Researcher: Which surface does this nanobody cover? The target is the TetR C-terminal Firmicutes type domain-containing transcriptional regulator from Eisenbergiella tayi.

Target sequence: MFRIYSEHQNGKFYLSPYTDIMIDNDKLLIRQTLFNCIIKINCKPAWAQELLELLYMGVGEQVLLAYFKQNMSAEEAQKTVNNWLRMGVLE

Starting nanobody: QVQLQQSGGGLVQAGGSLRLSCAASGRLGRPDAVGWFRQAPGKEREFVGGIWLGSGSTTYADSVRGRFTISRDDAKATVYLQMNSLKPEDTAVYYCATIYIYRGPGVTITMEIWGQGTQVTVSS

Predicted structure:
Amino acid sequence: MFRIYSEHQNGKFYLSPYTDIMIDNDKLLIRQTLFNCIIKINCKPAWAQELLELLYMGVGEQVLLAYFKQNMSAEEAQKTVNNWLRMGVLE
Amino acid sequence: QVQLQQSGGGLVQAGGSLRLSCAASGRLGRPDAVGWFRQAPGKEREFVGGIWLGSGSTTYADSVRGRFTISRDDAKATVYLQMNSLKPEDTAVYYCATIYIYRGPGVTITMEIWGQGTQVTVSS
């Protein structure tokens, strides 16, 4: 892979500009349009809103992991962050 | 980056057989499930069948039950859709999707990664 990672993000994660966000009732839908990846999150609206704000402002990895750990194991939180990076959902 | 590779489509006469393949990337680890879907022109995408990779349990839409079979080859990280006794009504673009599910109190996250699709055409 000739380009793996952008160094200009100051150590913070953001949603990729190639994502579309939709909120439908009690779920958040994130579609990564370049890589045919769809993420469906069933959660309370407040949790989704706070996540989106963190990713809009830019969030460090440890803070994002702690946010996911509120509702999942440490192992699952790490897998989630890693998979979202690999699928180009986060930058 | 992760991509699904689909193959095996084509043109076949009614009553014939085809086998579709979906090679899942190992970079994300084993998915929880793989689903097969199809979309005929002018119609919505519909579920065909799926397999839970932990248990090996399969399910099928009523329209294909008894004619289609899902199997896997763990060594090749590949899932197959064997399509027998094909009918013109089976003509569609067929998609595979790998499904990763993360569950916790108050949050369920489902990640779906879709293949590019392969055309199946069944002539009368």
């Amino acid at each position: 892979m000739f380009r793996i990672y952008s160094e200009h993000q100051n150590g913070k994660f953001y949603l990729s500009p190639y994502t579309d966000i939709m909120i439908d009732n009690d779920k958040l839908l994130i579609r990564q349009t370049l890589f045919n990846c769809i993420i469906k999150i069933n959660c309370k609206p407040a949790w989704a809103q706070e996540l989106l704000e963190l990713l809009y402002m830019g969030v460090g990895e440890q803070v994002l992991l702690a946010y996911f750990k509120q509702n999942m194991s440490a192992e699952e939180a790490q897998k989630t962050v890693n998979n979202w990076l690999r699928m180009g959902v986060l930058e | 980056q992760v991509q699904l590779q689909q193959s095996g489509g084509g043109l076949v006469q009614a009553g014939g057989s085809l086998r579709l393949s979906c090679a899942a990337s190992g970079r994300l680890g084993r998915p929880d499930a793989v689903g097969w879907f199809r979309q005929a022109p002018g119609k919505e995408r519909e579920f065909v069948g799926g397999i839970w990779l932990g248990s090996g349990s399969t399910t099928y839409a009523d329209s294909v039950r008894g004619r289609f079979t899902i199997s896997r080859d763990d060594a090749k990280a590949t899932v197959y859709l064997q399509m027998n006794s094909l009918k013109p009504e089976d003509t569609a673009v067929y998609y595979c999707a790998t499904i990763y599910i993360y569950r916790g109190p108050g949050v369920t996250i489902t990640m779906e990664i879709w293949g590019q699709g392969t055309q199946v055409t069944v002539s009368s």

Modeller: It covers a strand edge and the neighbouring helices. The binder's CDR3 and framework W114 pair backbone to backbone with target N36, I38, K40 and N42, while CDR1 rests against target N83, R86 and M87. Numbering is sequential along each chain, not an antibody scheme. All structures and binding changes here are computed, not measured.

Researcher: Which direction does binding move with R30->S/Y100->F in the nanobody?

Modeller: Predicted binding stays about flat. Neither position holds a steady target contact before or after, and the starting design remains the current lead.

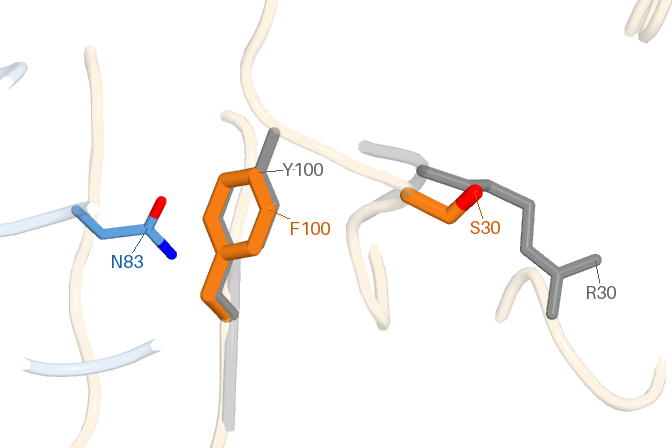
Binder R30->S/Y100->F with target N83; old side chains are gray, new ones orange and target residues blue. The close-ups each come from a single predicted structure, whose polar contacts are dashed; the text counts only contacts that most of the models share.

Researcher: Say what L28->K/Y102->Q does to the interaction.

Modeller: It greatly loosens the predicted interaction, leaving no reliable pose. Binder L28 nestles against target N83, R86 and M87, and binder Y102 hydrogen-bonds to that same N83. Added charge or the lost aromatic ring could be responsible.

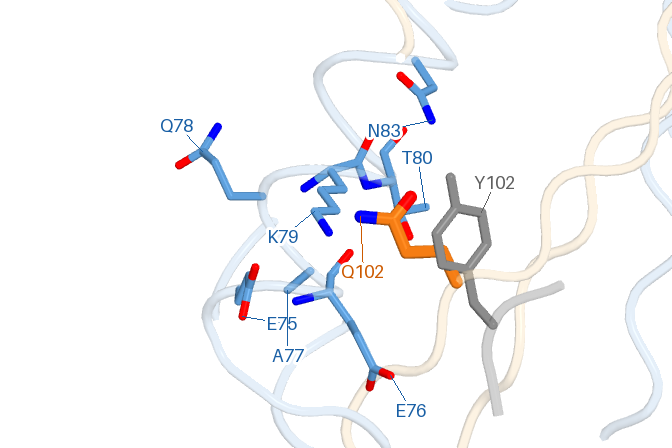
Y102->Q laid onto the earlier pose, near target E76, T80 and N83.

Researcher: Does L28->A/M111->R lose affinity?

Modeller: Yes, predicted affinity falls sharply, and the placement is uncertain. Binder M111 sits among target C37, I39, N83 and M87. That largely nonpolar site probably suits arginine poorly, while alanine offers less contact surface than leucine.

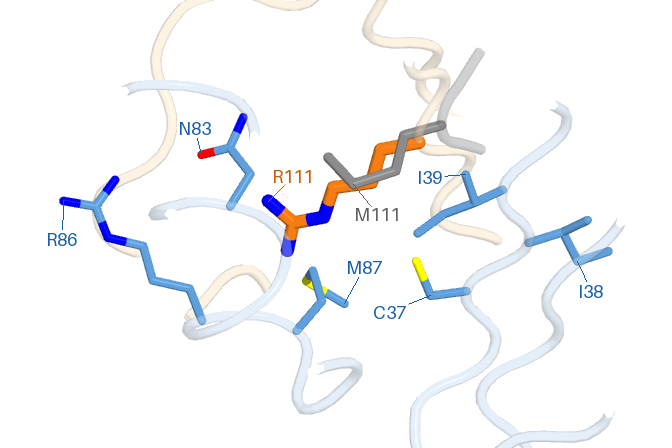
M111->R laid onto the earlier pose, among target C37, I39 and M87.

Researcher: If R30->S/V107->L were made, would it lose grip?

Modeller: No, its predicted grip tightens greatly, making it the current lead. Binder S30 makes no steady contact, while L107, like the valine, lies against target W47 and N71. Binder Y102 trades its bond to target N83 for one to the N71 backbone, and settles against target M72 and E76. The larger leucine may fill its site better, though this step doesn't isolate it.

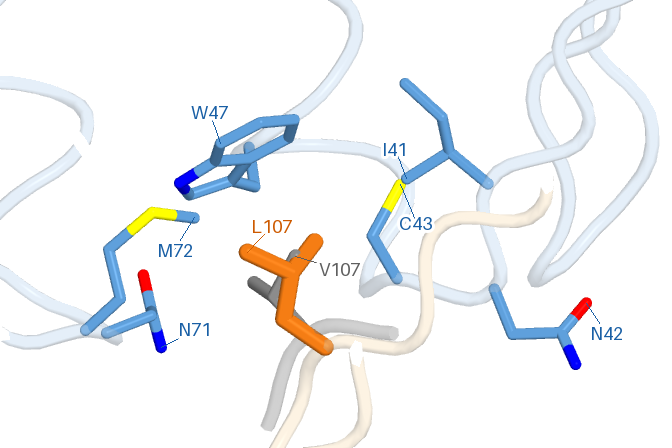
V107->L beside target W47 and N71.

Researcher: Which way does binding go with L28->Q/T108->P?

Modeller: Steeply downward in the prediction, with no dependable pose. Binder T108 pairs with the backbone of target N42. Proline lacks an amide hydrogen and probably disrupts that pairing, though the more polar residue at binder position 28 may contribute.

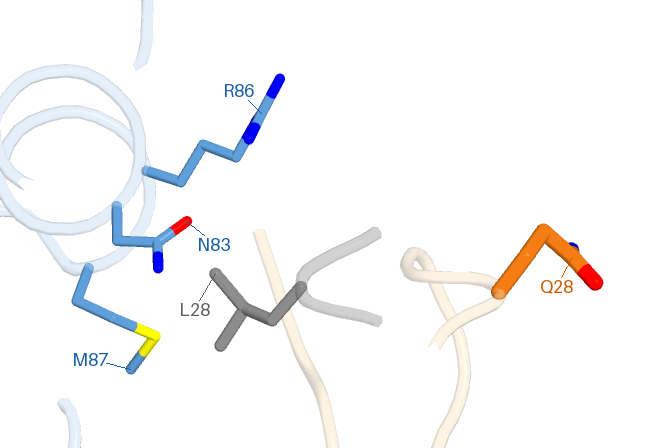
L28->Q laid onto the earlier pose, near target N83, R86 and M87.

Researcher: What does G106->D/T108->S do to the interaction?

Modeller: It tightens the modelled interaction, and both substitutions join the current lead. Binder S108 keeps the backbone pairing with target N42 and adds a further hydrogen bond to it. Binder D106 grazes target N42 and C43, as glycine does, and now also K44 and N71. These additions may outweigh the loss of binder P105's backbone bond to target N71.

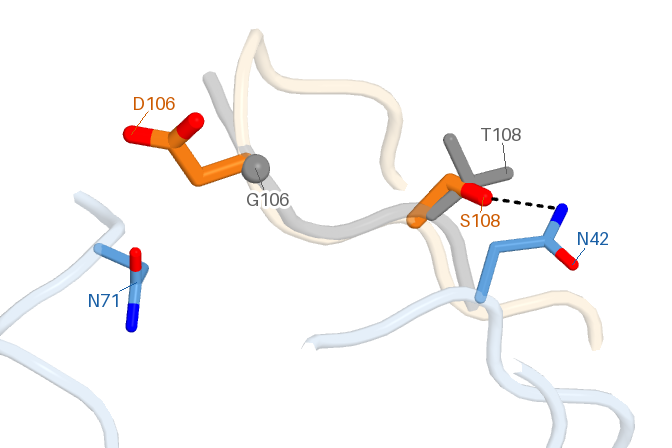
G106->D/T108->S beside target N42 and N71.

Researcher: Does S30->K/I109->M cost affinity?

Modeller: No, predicted affinity is roughly preserved, so the current lead stays. Binder I109 touches target I41, and methionine also reaches I39, T80 and W84. Binder L107 gains contact with target I41, while binder K30 has no steady partner. The extra contacts bring no evident benefit.

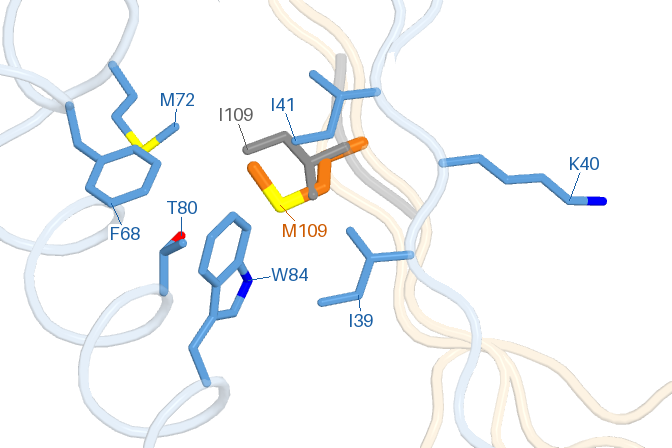
I109->M among target I39, I41, T80 and W84.

Researcher: Would L107->V/S108->T lose grip?

Modeller: Yes, its predicted grip loosens. Valine still meets target W47 and N71 but is smaller, and threonine keeps only the backbone pairing with target N42. Either reversion could explain the decline.

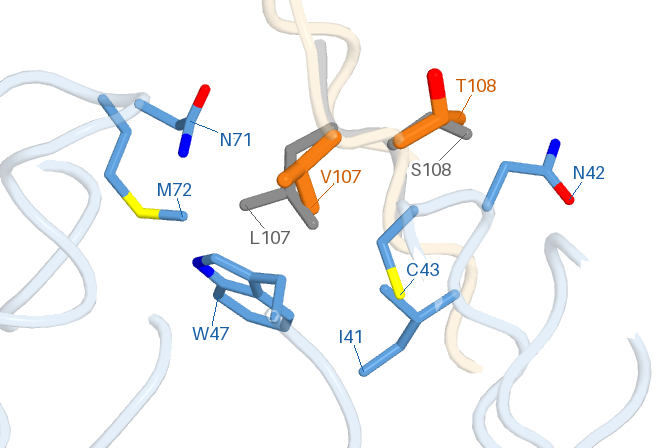
L107->V/S108->T beside target N42, W47 and N71.

Researcher: Where does binding move with I109->V/T110->I?

Modeller: Downward, as modelled. Valine still touches target I41, and the new isoleucine preserves the backbone bond to target K40, so the contacts don't explain the drop.

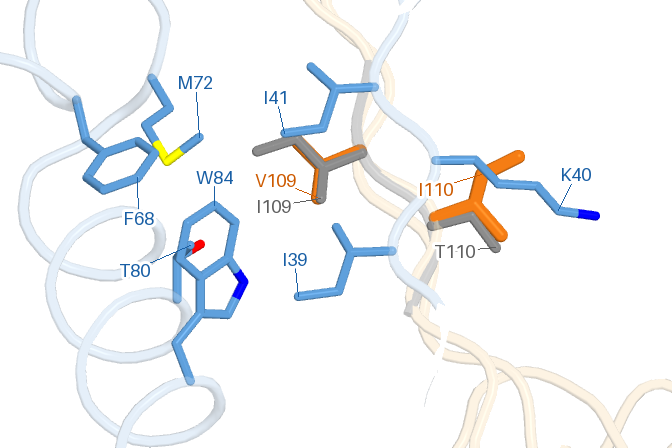
I109->V/T110->I near target I39, K40 and I41.

Researcher: Say what R27->K/D106->T does to the interaction.

Modeller: The predicted interaction loosens drastically, with no trustworthy pose. Binder R27 only brushes target R86, and binder D106 makes similarly light contacts, which leaves so large a loss unexplained.

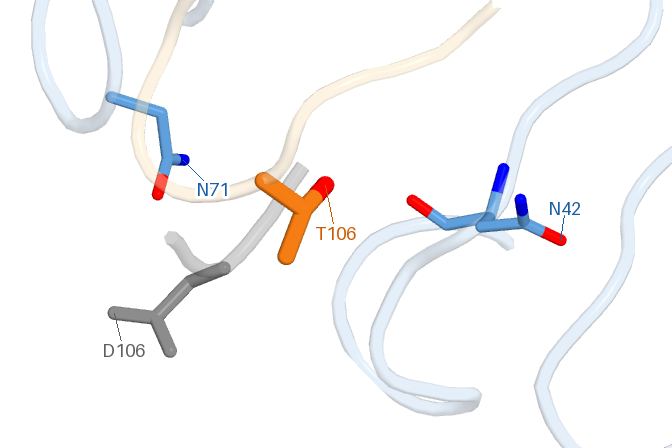
D106->T laid onto the earlier pose, near target N42 and N71.

Researcher: Does Y102->R/L107->G lose affinity?

Modeller: Yes, a large loss is predicted, and the pose is unresolved. Glycine removes the side chain lying against target W47 and N71, while arginine replaces the ring against target M72 and E76. Both plausibly unsettle CDR3.

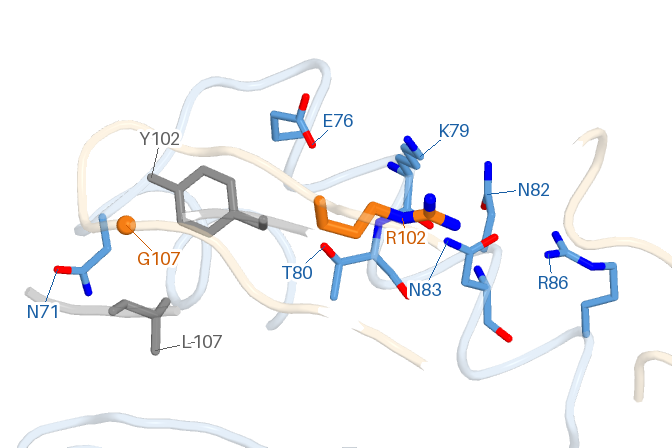
Y102->R/L107->G laid onto the earlier pose, near target N71, E76 and N83.

Researcher: If Y100->H/Y102->W were made, would its grip weaken?

Modeller: No, its expected grip is about the same, and the current lead stands. Binder position 100 skims target N83 either way. Tryptophan loses the bond to target N71's backbone but lies against N71, M72 and E76 and hydrogen-bonds to E76, apparently an even trade.

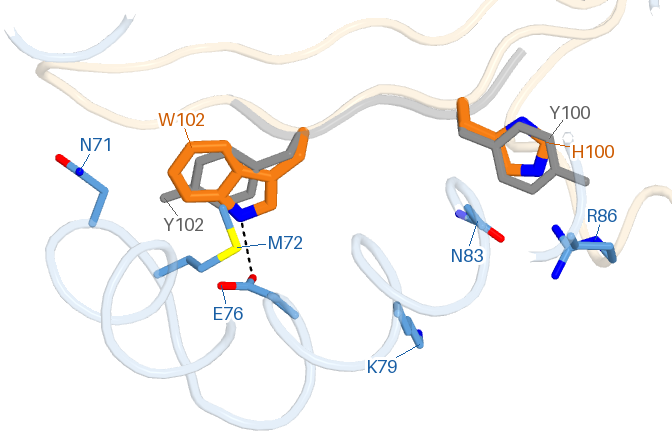
Y100->H/Y102->W near target N71, M72, E76 and N83.

Researcher: Which direction does binding take with D106->E/L107->V?

Modeller: Predicted binding stays about level, so neither is kept. The longer glutamate forms a salt bridge with target K44, and valine retains contact with target W47 and N71. The bridge may offset the smaller side chain.

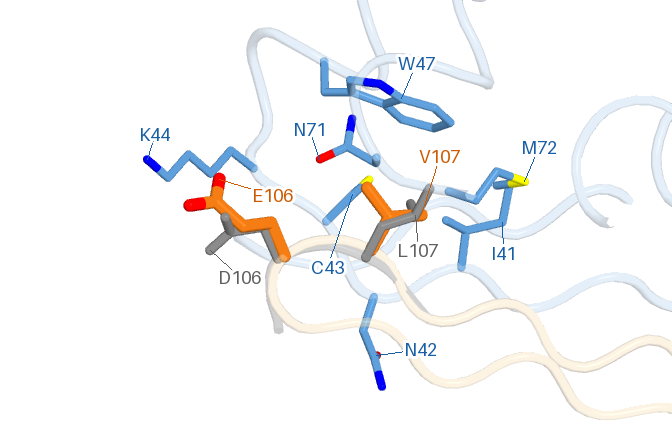
D106->E/L107->V beside target K44, W47 and N71.

Researcher: How does D106->Y/E112->D affect the interaction?

Modeller: The modelled interaction loosens greatly, and the pose changes. Tyrosine lodges among target I39, I41, T80 and W84, hydrogen-bonding to W84. Binder E112 pairs with target I38's backbone and forms a salt bridge with target K40, whereas aspartate holds no steady contact. The new tyrosine contacts apparently cannot replace the original arrangement.

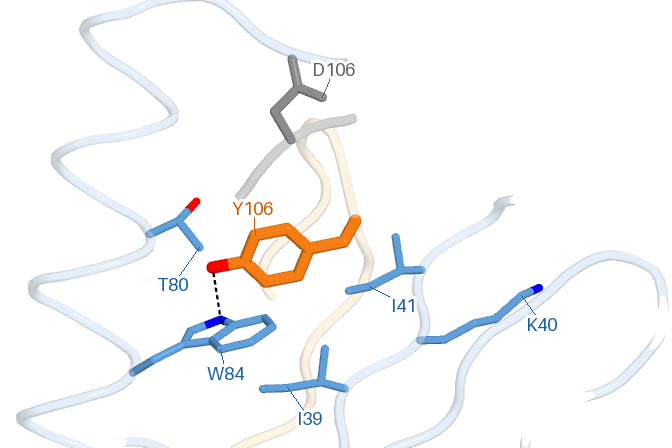
D106->Y near target I39, I41, T80 and W84, with the old binder laid onto the new pose.

Researcher: Does S108->G/I109->V give up affinity?

Modeller: Yes, predicted affinity drops a long way. Glycine keeps the backbone pairing with target N42 but loses the additional bond, and valine still meets target I41. Binder Y102 leaves target N71, M72 and E76 to bond with N83. New contacts, from binder L107 to target I41 and binder Q116 to target N36, seem insufficient. A more flexible strand with less bulk may seat poorly.

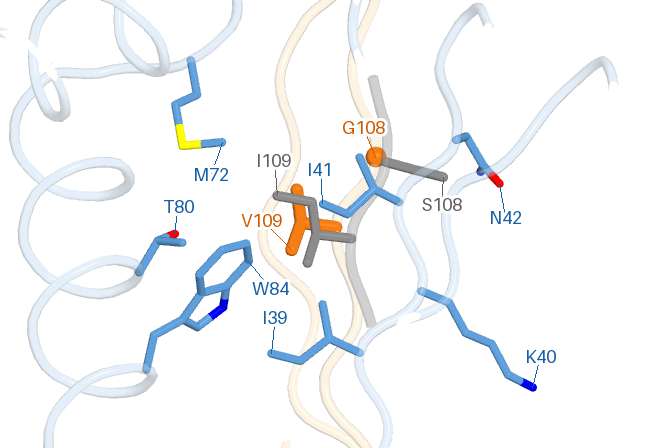
S108->G/I109->V beside target I41 and N42.

Researcher: Would Y102->F/E112->Y lose its hold?

Modeller: No, its predicted hold is much the same, leaving the current lead in place. Phenylalanine loses the bond to target N71 but stays against M72 and E76. Binder Y112 keeps the backbone bond to target I38 and lies along K40 without a salt bridge. Both lost polar contacts therefore look dispensable here.

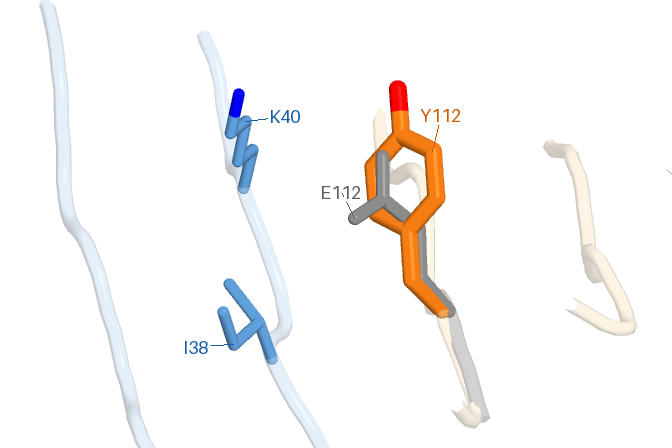
E112->Y beside target I38 and K40.

Researcher: Which way does R27->E/I113->N move binding?

Modeller: Far downward in the prediction, without a credible pose. Binder I113 rests on target M87, a nonpolar contact that asparagine probably serves poorly. Reversing the charge near target R86 may also matter.

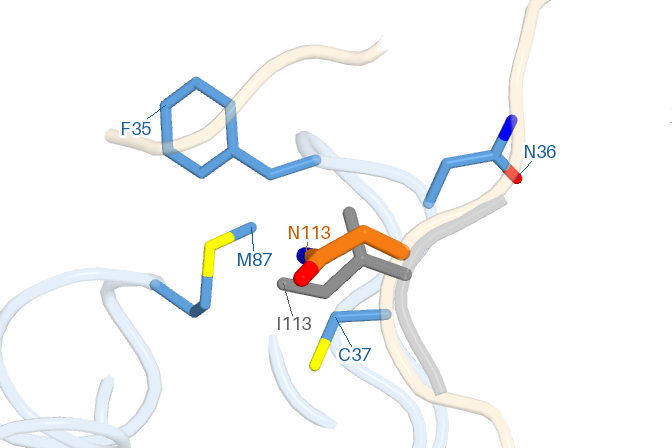
I113->N laid onto the earlier pose, near target F35, C37 and M87.

Researcher: Say what Y102->F/T110->P does to the interaction.

Modeller: It severely loosens the predicted interaction, and no clear pose emerges. Since phenylalanine is tolerated alongside E112->Y, suspicion falls on proline, which cannot donate a backbone hydrogen bond to target K40 as threonine can.

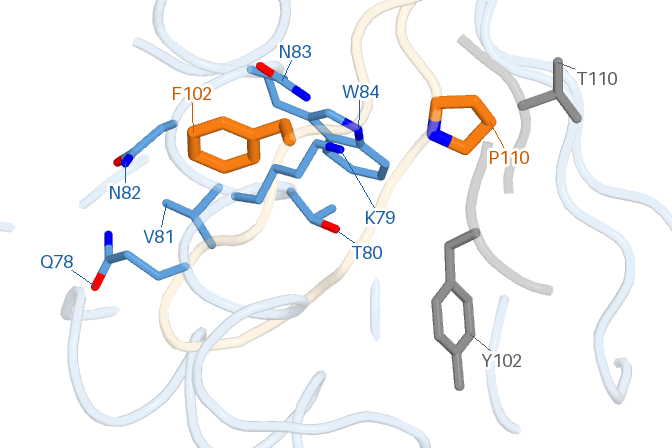
Y102->F/T110->P laid onto the earlier pose, near target T80, N83 and W84.

Researcher: Does T110->S/M111->D lose affinity?

Modeller: Yes, computed affinity falls heavily, and the placement is unreliable. Serine could still pair with target K40's backbone. The likelier cause is aspartate bringing charge into methionine's site among target C37, I39 and M87, echoing the arginine variant.

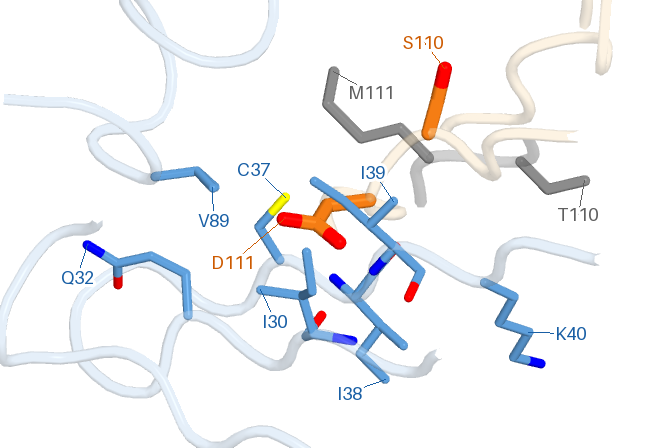
T110->S/M111->D laid onto the earlier pose, near target C37, I39 and K40.

Researcher: Which design comes out best overall?

Modeller: The one carrying R30->S/G106->D/V107->L/T108->S. It is predicted to bind far better than the start, with a confidently modelled interface.

Its sequence: QVQLQQSGGGLVQAGGSLRLSCAASGRLGSPDAVGWFRQAPGKEREFVGGIWLGSGSTTYADSVRGRFTISRDDAKATVYLQMNSLKPEDTAVYYCATIYIYRGPDLSITMEIWGQGTQVTVSS

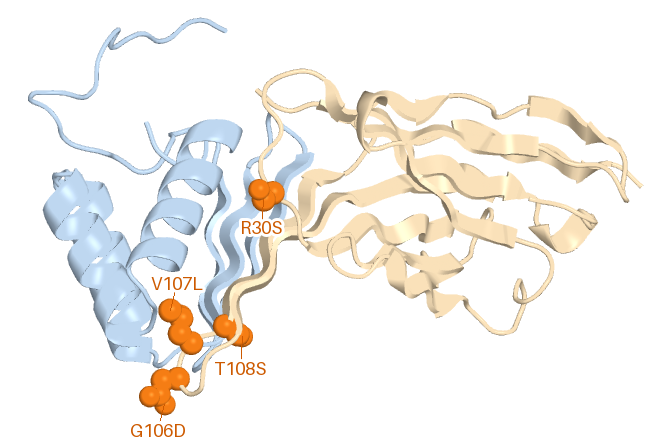
The whole final complex, with the target pale blue, the binder pale orange and side chains that differ from the start as orange spheres.

Researcher: What does this target want from a binder?

Modeller: The predictions favor a strand whose positions 108, 110, 112 and 114 pair with the backbone of target N42, K40, I38 and N36. Nonpolar binder side chains alternate with these: L107 against target W47, isoleucine or methionine at 109 against target I41, M111 among target C37, I39 and M87, and I113 on target M87. They also favor serine at binder 108, an aromatic ring at 102 against target M72 and E76, and a side chain at 112 long enough to lie along target K40. Either acidic residue appears acceptable at binder 106.

Because the substitutions come in pairs, individual roles remain inferences. Still, the predictions argue against proline in the binder's paired strand, charge at 111, glycine at 107 or 108, asparagine at 113, and small or polar replacements for L28.